Designing a minibinder against a bacterial ArsR family transcriptional regulator

Target sequence: MLANHPDRDQIQLANVLAALGNPVRLRILATLADGAEHTCGSILPGMAKSTLTHHWRVLRDAGVIRQIIAGREHHLSLRHEDLEARFPGLLPALLAAAGGEGIASPPAP

Starting binder sequence: SSMSEEKRRELEEKLEDLERLFKRLVRREARERGMSPEERQNMMQEAEEQFRDVVEVIYEEFEEELEE

This is the structural model for those sequences.
Amino acid sequence: MLANHPDRDQIQLANVLAALGNPVRLRILATLADGAEHTCGSILPGMAKSTLTHHWRVLRDAGVIRQIIAGREHHLSLRHEDLEARFPGLLPALLAAAGGEGIASPPAP
Amino acid sequence: SSMSEEKRRELEEKLEDLERLFKRLVRREARERGMSPEERQNMMQEAEEQFRDVVEVIYEEFEEELEE
């Protein structure tokens, strides 16, 4: 069991929504939408790491993301399968709404 | 501009879809748990409050993107 990661059955809808009721955390969600692992430095470049650390901890504690330590790097990814199992369709609908221009637009060069 | 109106309309449709889904998920959660009536009401009320906050943030982010 990973510390501070709720098990799938412990993820609660209100906690997920509370974690996503913040513009920085919605931007983190959109960044992780490709389903890949991202390092701390690749998420929202230009933001202080201490600020990002606060936000991803909130997301992790709610069950939205997985944090894995590999050496000195923190790797972050969405808990896609857990969220879809608990709340079918929620993540795609949130991403469609939250990523409006970026997600709905043609691929960027 | 008319492009901004199109984007706003598209956002509103996505938010309506999200709200319909949210209501289904709240009902599903209440049904699946062996909660007392009070526990269900509290969970539903809290989830509704958080959902409104999420929608507000999405709309604010949309408005900021239009300014760019």
């Amino acid at each position: 069991m990973l510390a501070n990661h709720p098990d799938r059955d412990q993820i609660q809808l209100a906690n997920v929504l509370a974690a996503l009721g913040n513009p920085v955390r919605l931007r983190i969600l959109a960044t992780l939408a490709d389903g890949a692992e991202h390092t701390c430095g690749s998420i929202l470049p230009g933001m202080a790491k201490s600020t990002l650390t606060h936000h991803w901890r909130v997301l992790r504690d709610a069950g939205v993301i997985r944090q894995i330590i590999a050496g000195r790097e923190h790797h972050l990814s969405l808990r896609h399968e857990d969220l879809e199992a608990r709340f079918p369709g929620l993540l795609p609908a949130l991403l469609a709404a939250a990523g409006g221009e970026g997600i709905a637009s043609p691929p960027a060069p | 501009s008319s492009m901004s109106e199109e984007k706003r309309r598209e956002l509103e449709e996505k938010l309506e879809d999200l709200e319909r889904l949210f209501k289904r998920l709240v009902r599903r959660e209440a049904r699946e748990r062996g909660m007392s009536p009070e526990e269900r009401q509290n969970m539903m009320q809290e989830a509704e409050e958080q959902f409104r906050d999420v929608v507000e943030v999405i709309y604010e982010e949309f408005e900021e993107e239009l300014e760019e």

All structures and binding outcomes described here came from computed models of the complex, and none was measured.

1. Once Ile58Met was introduced into the starting binder, the predicted interaction with the target persisted essentially unaltered. On the binder's second helix, methionine kept isoleucine's contacts with target Ala97 and Ala98 and also reached Leu26. Elsewhere, binder Phe22 lost touch with target Leu17 and binder Glu61 lost its salt bridge to target Arg27, possibly offsetting the gain. The parent sequence was kept.

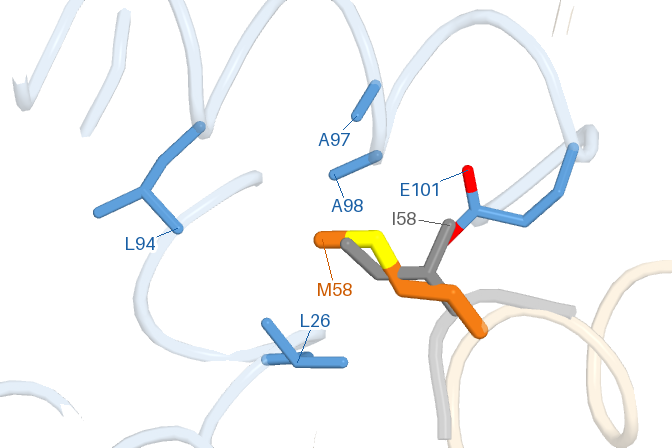
Ile58Met near target Leu26, Ala97 and Ala98, with the old side chain gray, the new one orange and target residues blue. Here and below, any dashes link polar atoms that lie close in one sampled model; the text counts only contacts that most of the models share.

2. Per the model, Phe22Asp probably impaired recognition of the target severely. Phenylalanine, on the binder's first helix, had rested against target Leu13 and Leu17, which aspartate scarcely reached. A short, charged side chain likely suited this spot poorly, since leucines offer nothing to compensate it for shedding water.

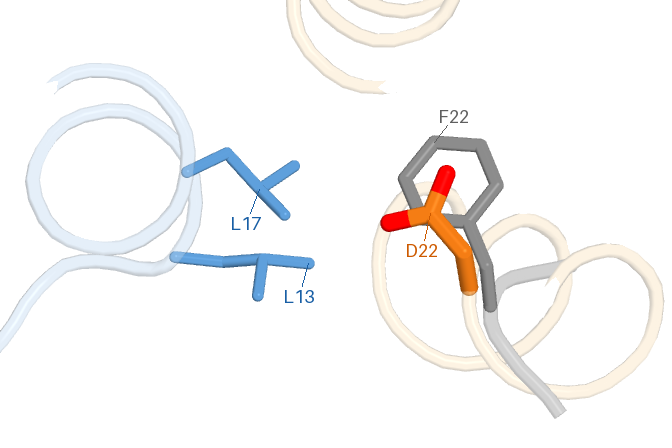
Phe22Asp beside target Leu13 and Leu17.

3. It seemed that Leu15Ile/Phe22Val/Glu29Leu/Phe51Tyr, placed in the parent sequence, was unfavorable to predicted binding. Val22 only grazed the target leucines, and Leu29 traded a salt bridge with target Arg86 for nonpolar contacts with Leu13 and Phe87. Binder positions 15 and 51 stayed marginal. No single mutation could be blamed.

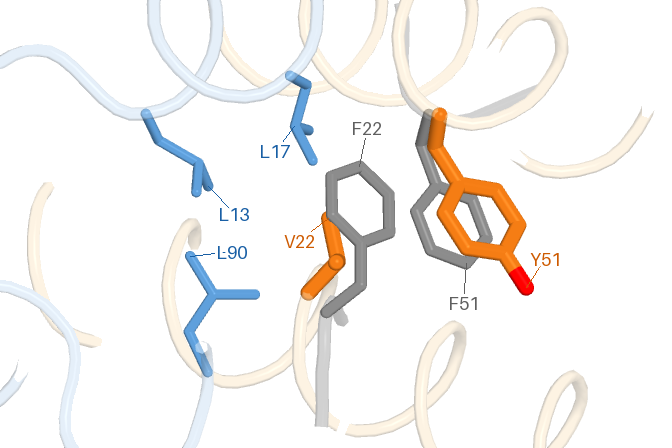
Phe22Val and Phe51Tyr with target Leu13, Leu17 and Leu90.

4. Glu64Gln against the parent sequence came out as a tie in predicted binding. The glutamate, late in the second helix, had formed a salt bridge with target Arg27, whereas neutral glutamine found no lasting partner. The ion pair apparently contributed little, as is common where water competes for the charges.

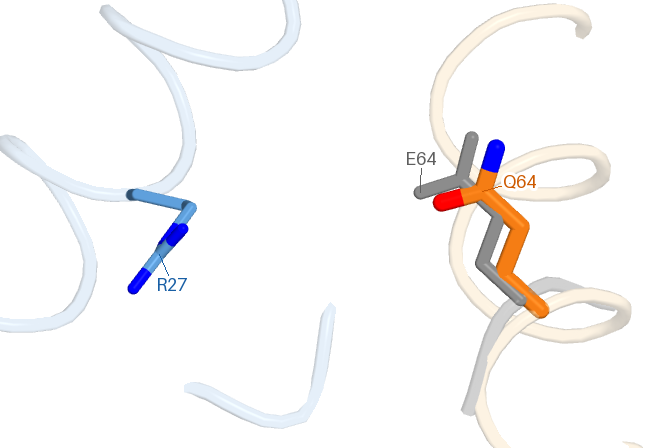
Glu64Gln near target Arg27.

5. After Leu11Ile, the binder was expected to hold the target about as tightly as the parent sequence did. Both isomers lay against target Ala97, suggesting that this first-helix site accepted either shape. A new hydrogen bond from binder Arg28 to the backbone of target Arg86 brought no evident benefit.

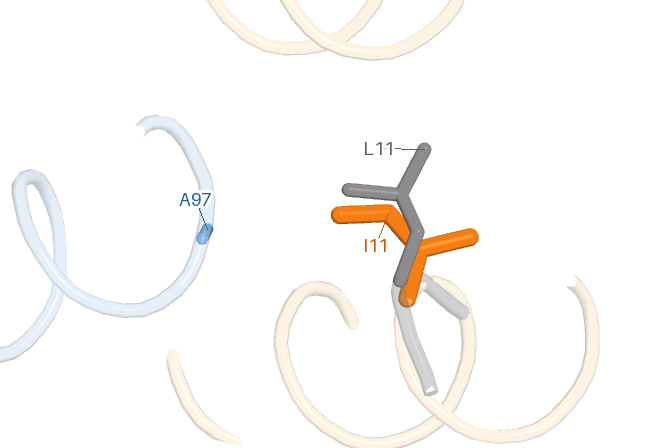
Leu11Ile beside target Ala97.

6. For the Glu6Arg/Gln50Glu/Val57Thr/Ile58Met variant, the predicted affinity held steady. Binder position 6 stayed clear of the target. Glu50 added a contact with target Ala14, Thr57 hydrogen-bonded to the backbone of target Gly21, and Met58 again reached target Leu26. Meanwhile, binder Leu11, Phe22 and Leu25 each lost a nonpolar contact, so gains on one helix may have balanced losses on the other.

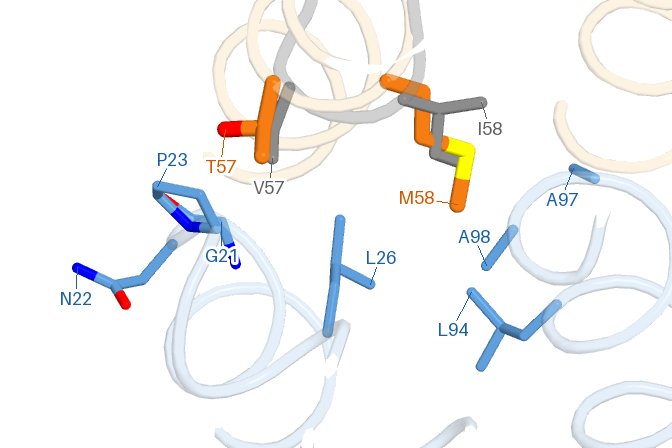
Val57Thr and Ile58Met with target Gly21, Asn22, Pro23, Leu26, Ala97 and Ala98.

7. Once Lys7Ile/Arg28Ala/Ile58Val/Glu65Leu was introduced, the predicted interaction weakened drastically, and the binder could not be placed reliably. The mutations removed the lysine that paired with target Glu101 and shortened the side chains that met target Pro88, Ala97 and Ala98. Any benefit of removing binder Glu65's like charge near target Glu101 was evidently insufficient. The individual effects remained unknown.

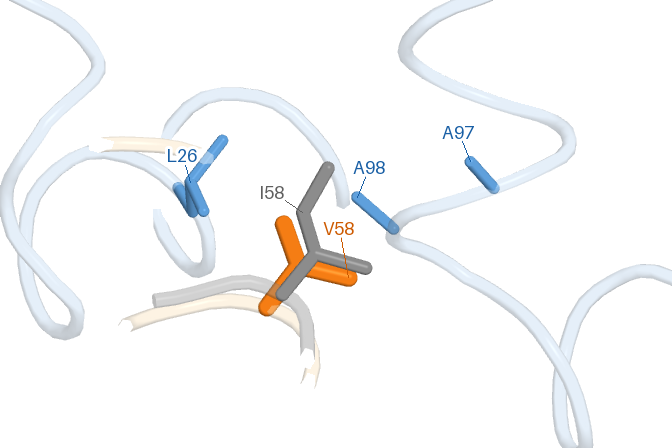
Ile58Val, overlaid on the parent's pose, near target Leu26, Ala97 and Ala98.

8. According to the model, Leu18Tyr probably damaged recognition of the target badly. Leucine, in the middle of the first helix, had fitted against target Ala93 and Leu94. Tyrosine kept both and added Leu90, but binder Lys14 lost its contact with target Ala96. The larger, hydroxyl-bearing ring may have crowded a snug nonpolar site, so touching more residues did not mean fitting better.

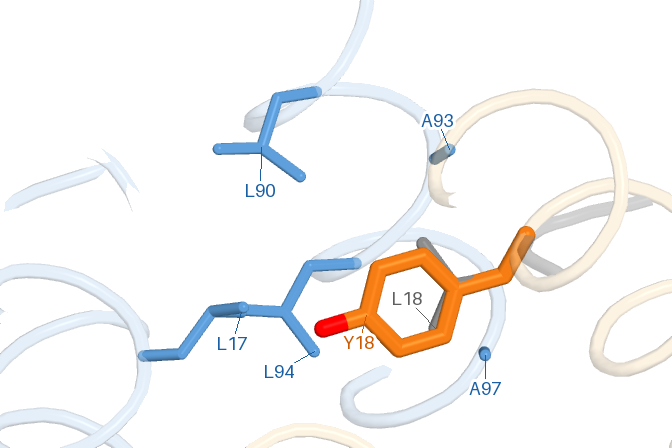
Leu18Tyr among target Leu17, Leu90, Ala93, Leu94 and Ala97.

9. Leu25Phe/Arg28Phe/Arg33Met/Glu65Gly appeared highly unfavorable to modelled binding. Phe25 kept leucine's contacts with target Phe87 and Leu90 and reached Pro88, which binder position 28 no longer touched. Met33 and Gly65 had no steady partners. Binder Phe51 gained contact with target Leu17, while binder Leu21 left target Gly89. Extra bulk at 25 or a helix-loosening glycine at 65 might have contributed, but neither was isolated.

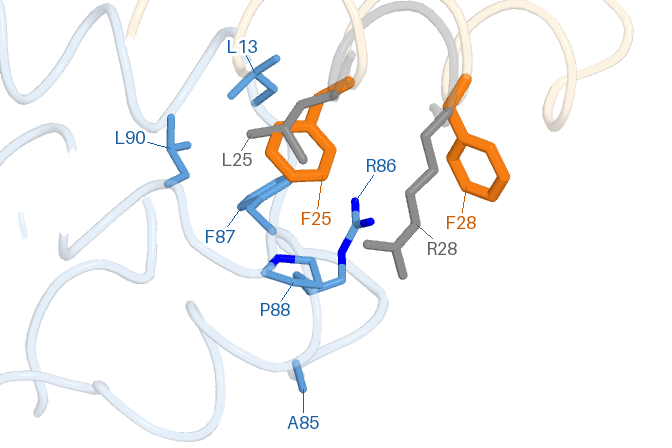
Leu25Phe and Arg28Phe near target Arg86, Phe87, Pro88 and Leu90.

10. Comparing Leu21Tyr/Phe22His/Glu29Asp/Ile58Lys with the parent sequence gave the parent a large predicted advantage. No dependable binding arrangement emerged, so new contacts could not be read. Plausibly, histidine and lysine were too polar for the hydrophobic target patches at Leu13/Leu17 and Ala97/Ala98. The variant also enlarged the side chain facing target Gly89 and shortened the one that paired with target Arg86.

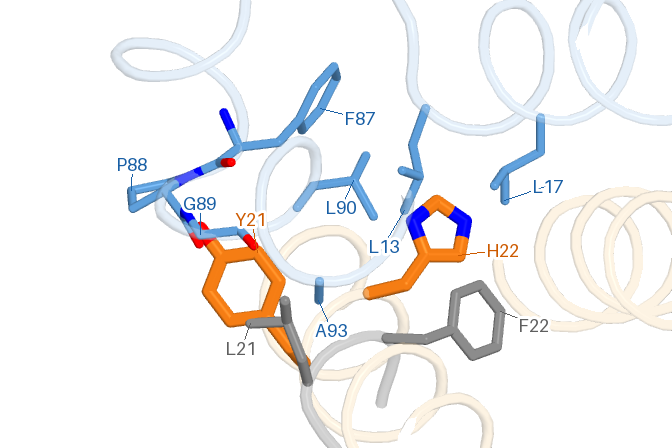
Leu21Tyr and Phe22His, overlaid on the parent's pose, near target Leu13, Leu17, Gly89 and Leu90.

11. After Phe51Tyr, the binder was predicted to grip the target more tightly than the parent sequence did. Both rings, on the second helix, merely brushed target Leu17, so the contacts did not explain the gain. The mutation had also been present in variant 3, where its companions presumably masked any benefit. This variant became the parent sequence.

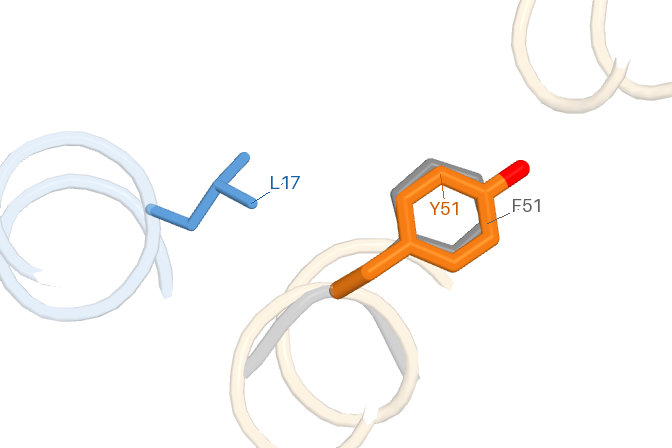
Phe51Tyr near target Leu17.

12. For the Glu16Ala variant, the computed affinity stayed about level. Neither side chain made sustained contact with the target, so this first-helix position seemed to matter little for recognition. The parent sequence was retained.

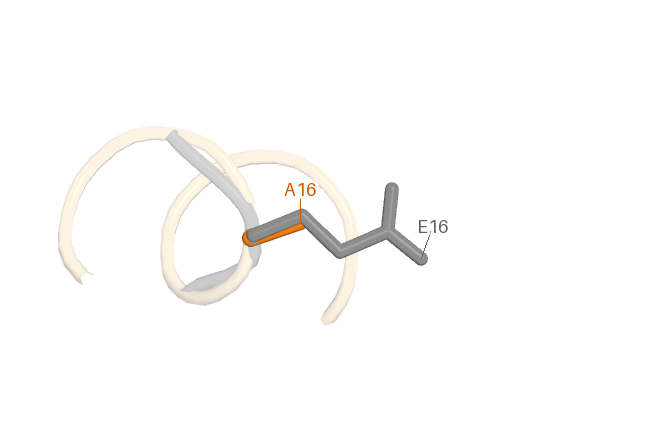
Glu16Ala, with no target residue close enough to be drawn.

13. Once Phe22Asp was introduced, this time alongside Tyr51, the modelled interaction weakened sharply. The ring that had covered target Leu13 and Leu17 was gone, and the binder's placement became uncertain. As in variant 2, a carboxylate seemed incompatible with this hydrophobic patch.

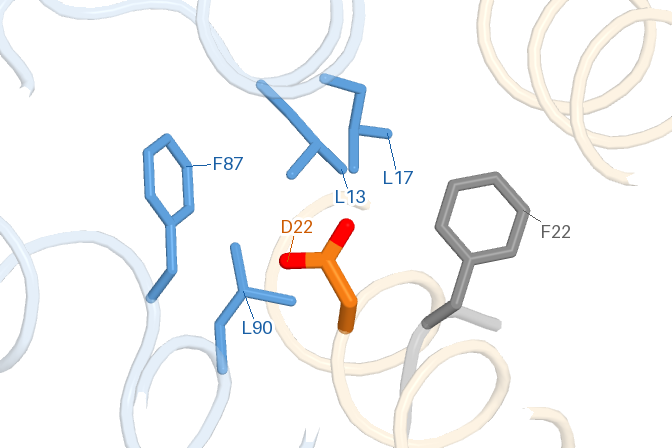
Phe22Asp, overlaid on the parent's pose, near target Leu13, Leu17, Phe87 and Leu90.

14. Per the model, Phe22Val/Gln50Glu/Glu61Met/Glu68Gln probably enhanced recognition of the target. Glu61 had touched only target Pro23 in the parent, whereas the flexible, nonpolar methionine also reached Leu26, Arg27 and Ile103. Glu50 added target Ala14 to its contacts with Leu17 and Ala18. Val22 kept only target Leu17, Gln68 stayed unengaged, and binder Arg33 lost a hydrogen bond to the backbone of target Asp9. Met61 offered a plausible explanation, but was never tested alone. All four mutations entered the parent sequence.

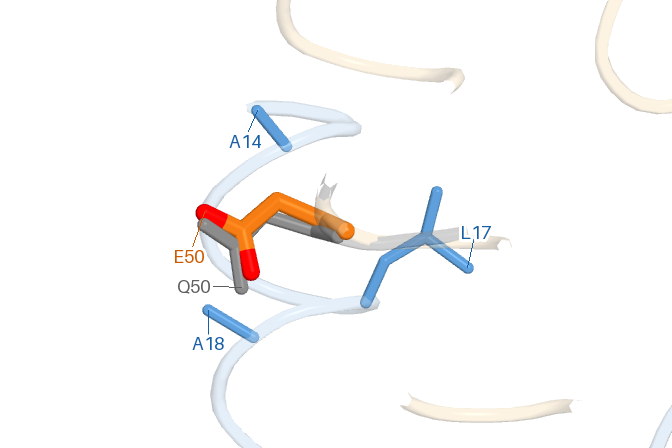
Gln50Glu beside target Ala14, Leu17 and Ala18.

15. Val57Thr, when placed in the new parent sequence, seemed inconsequential for predicted binding. Threonine, nearly the same shape as valine, preserved the contacts with target Gly21, Asn22, Pro23 and Leu26 and hydrogen-bonded to the Gly21 backbone. That bond may only have repaid the cost of taking a hydroxyl out of water. Valine stayed.

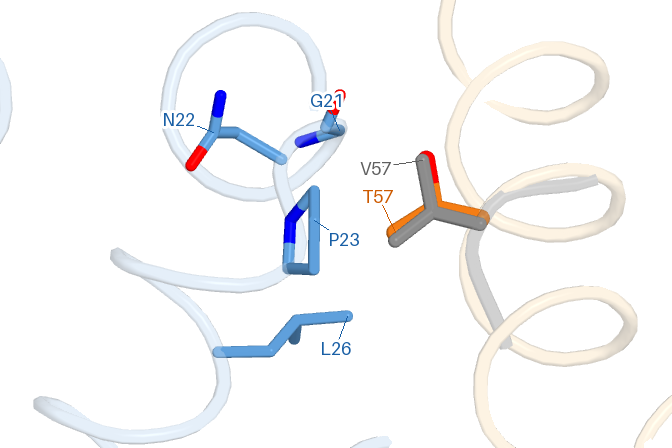
Val57Thr against target Gly21, Asn22, Pro23 and Leu26.

16. Between Leu15Phe/Leu21Phe/Val26Ala/Glu29Ser and the parent sequence, the prediction strongly favored the parent. Phe15 gained a firmer contact with target Ala97, but binder Leu11 lost its own. Phe21 met target Ala93 in place of Gly89, Ala26 remained marginal at target Leu13, and Ser29 could not form the salt bridge with target Arg86. The added bulk, the lost ion pair, or both may have been responsible.

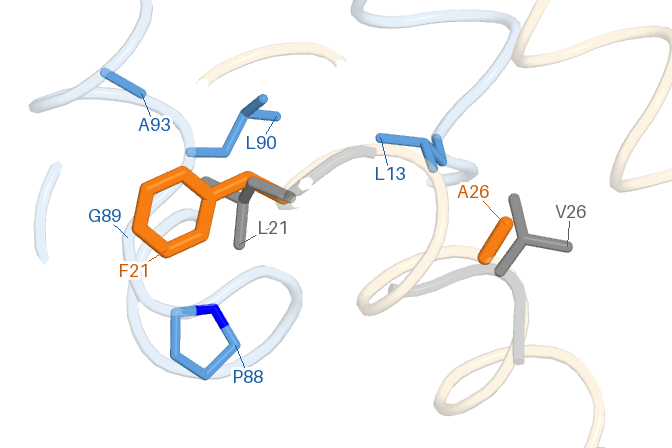
Leu21Phe and Val26Ala near target Leu13, Gly89 and Ala93.

17. After Val57Phe, the binder was expected to hold the target more loosely than the parent sequence did. The ring still lay over target Gly21, Asn22 and Pro23 but lost Leu26, and a restored salt bridge between binder Glu64 and target Arg27 did not compensate. Since valine and threonine had performed alike, the site seemed to prefer a compact side chain.

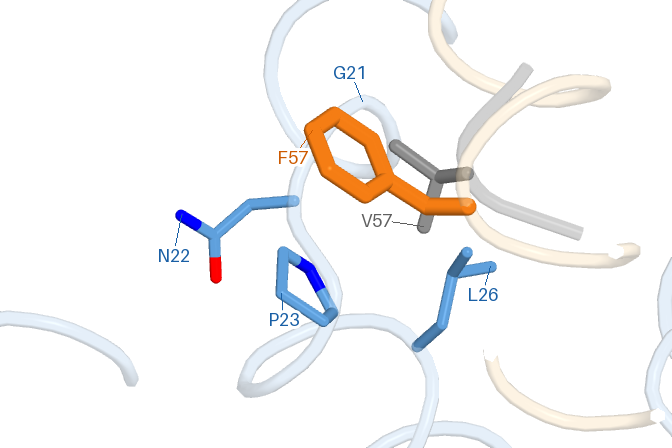
Val57Phe beside target Gly21, Asn22, Pro23 and Leu26.

18. For the Leu11Tyr/Val26Ile/Glu50Lys/Val57Ile variant, the predicted affinity declined. Tyr11 only skimmed target Ala97 and Gly99, and Lys50 lost target Ala14, while Ile57 kept valine's partners. Ile26 settled onto target Leu13, binder Ala47 reached target Ala14, and binder Arg33 hydrogen-bonded to the backbone of target Asp9 and Ile11. These gains were evidently insufficient, though the responsible mutation could not be identified.

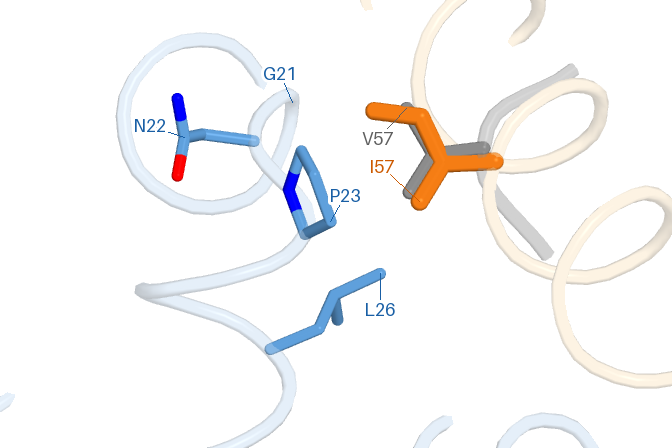
Val57Ile against target Gly21, Asn22, Pro23 and Leu26.

The best design overall was variant 14, which differed from the start by Phe22Val/Gln50Glu/Phe51Tyr/Glu61Met/Glu68Gln. It was predicted to bind better than the starting design, with a confidently modelled interface.

Final binder sequence: SSMSEEKRRELEEKLEDLERLVKRLVRREARERGMSPEERQNMMQEAEEEYRDVVEVIYEMFEEELEQ

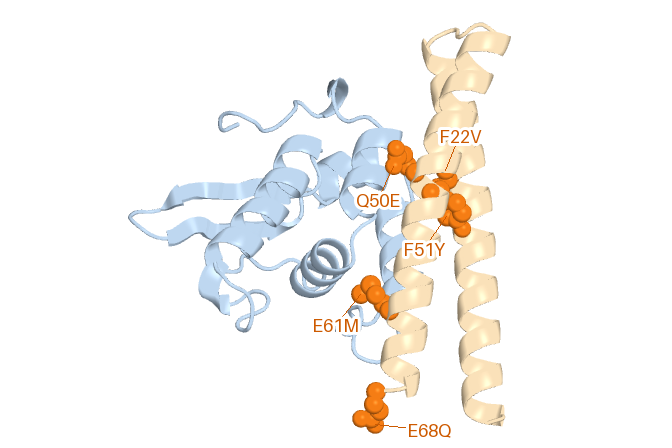
The final complex, with the target pale blue, the binder pale orange and the side chains that differ from the start as orange spheres.

The predictions favored a largely nonpolar binding face spread over two helices. On the first, binder Leu11, Leu18, Leu21 and Leu25 covered the target from Phe87 to Ala97, with Lys14 and Arg28 alongside. Leucine was strongly preferred to tyrosine at 18, and position 22 suited a hydrophobic side chain, phenylalanine or valine, facing target Leu17.

On the second helix, binder Glu50 and Val54 met the target from Ala14 to Leu20. Position 57 favored a compact valine or threonine against target Gly21 and Pro23, and position 58 accepted isoleucine or methionine against target Ala97 and Ala98. Tyr51 helped on its own, for unclear reasons, while the support for Met61 and Glu50 came only from a combination. The salt bridges from binder Lys7 to target Glu101 and from binder Glu29 to target Arg86 seemed prudent to keep, though neither was tested alone, whereas that of binder Glu64 appeared dispensable.

The clearest things to avoid, according to the predictions, were aspartate at binder position 22, tyrosine at 18 and phenylalanine at 57. Aromatic rings at 11, 21 and 25 and lysine at 58 were also suspect, but only as parts of unfavorable combinations.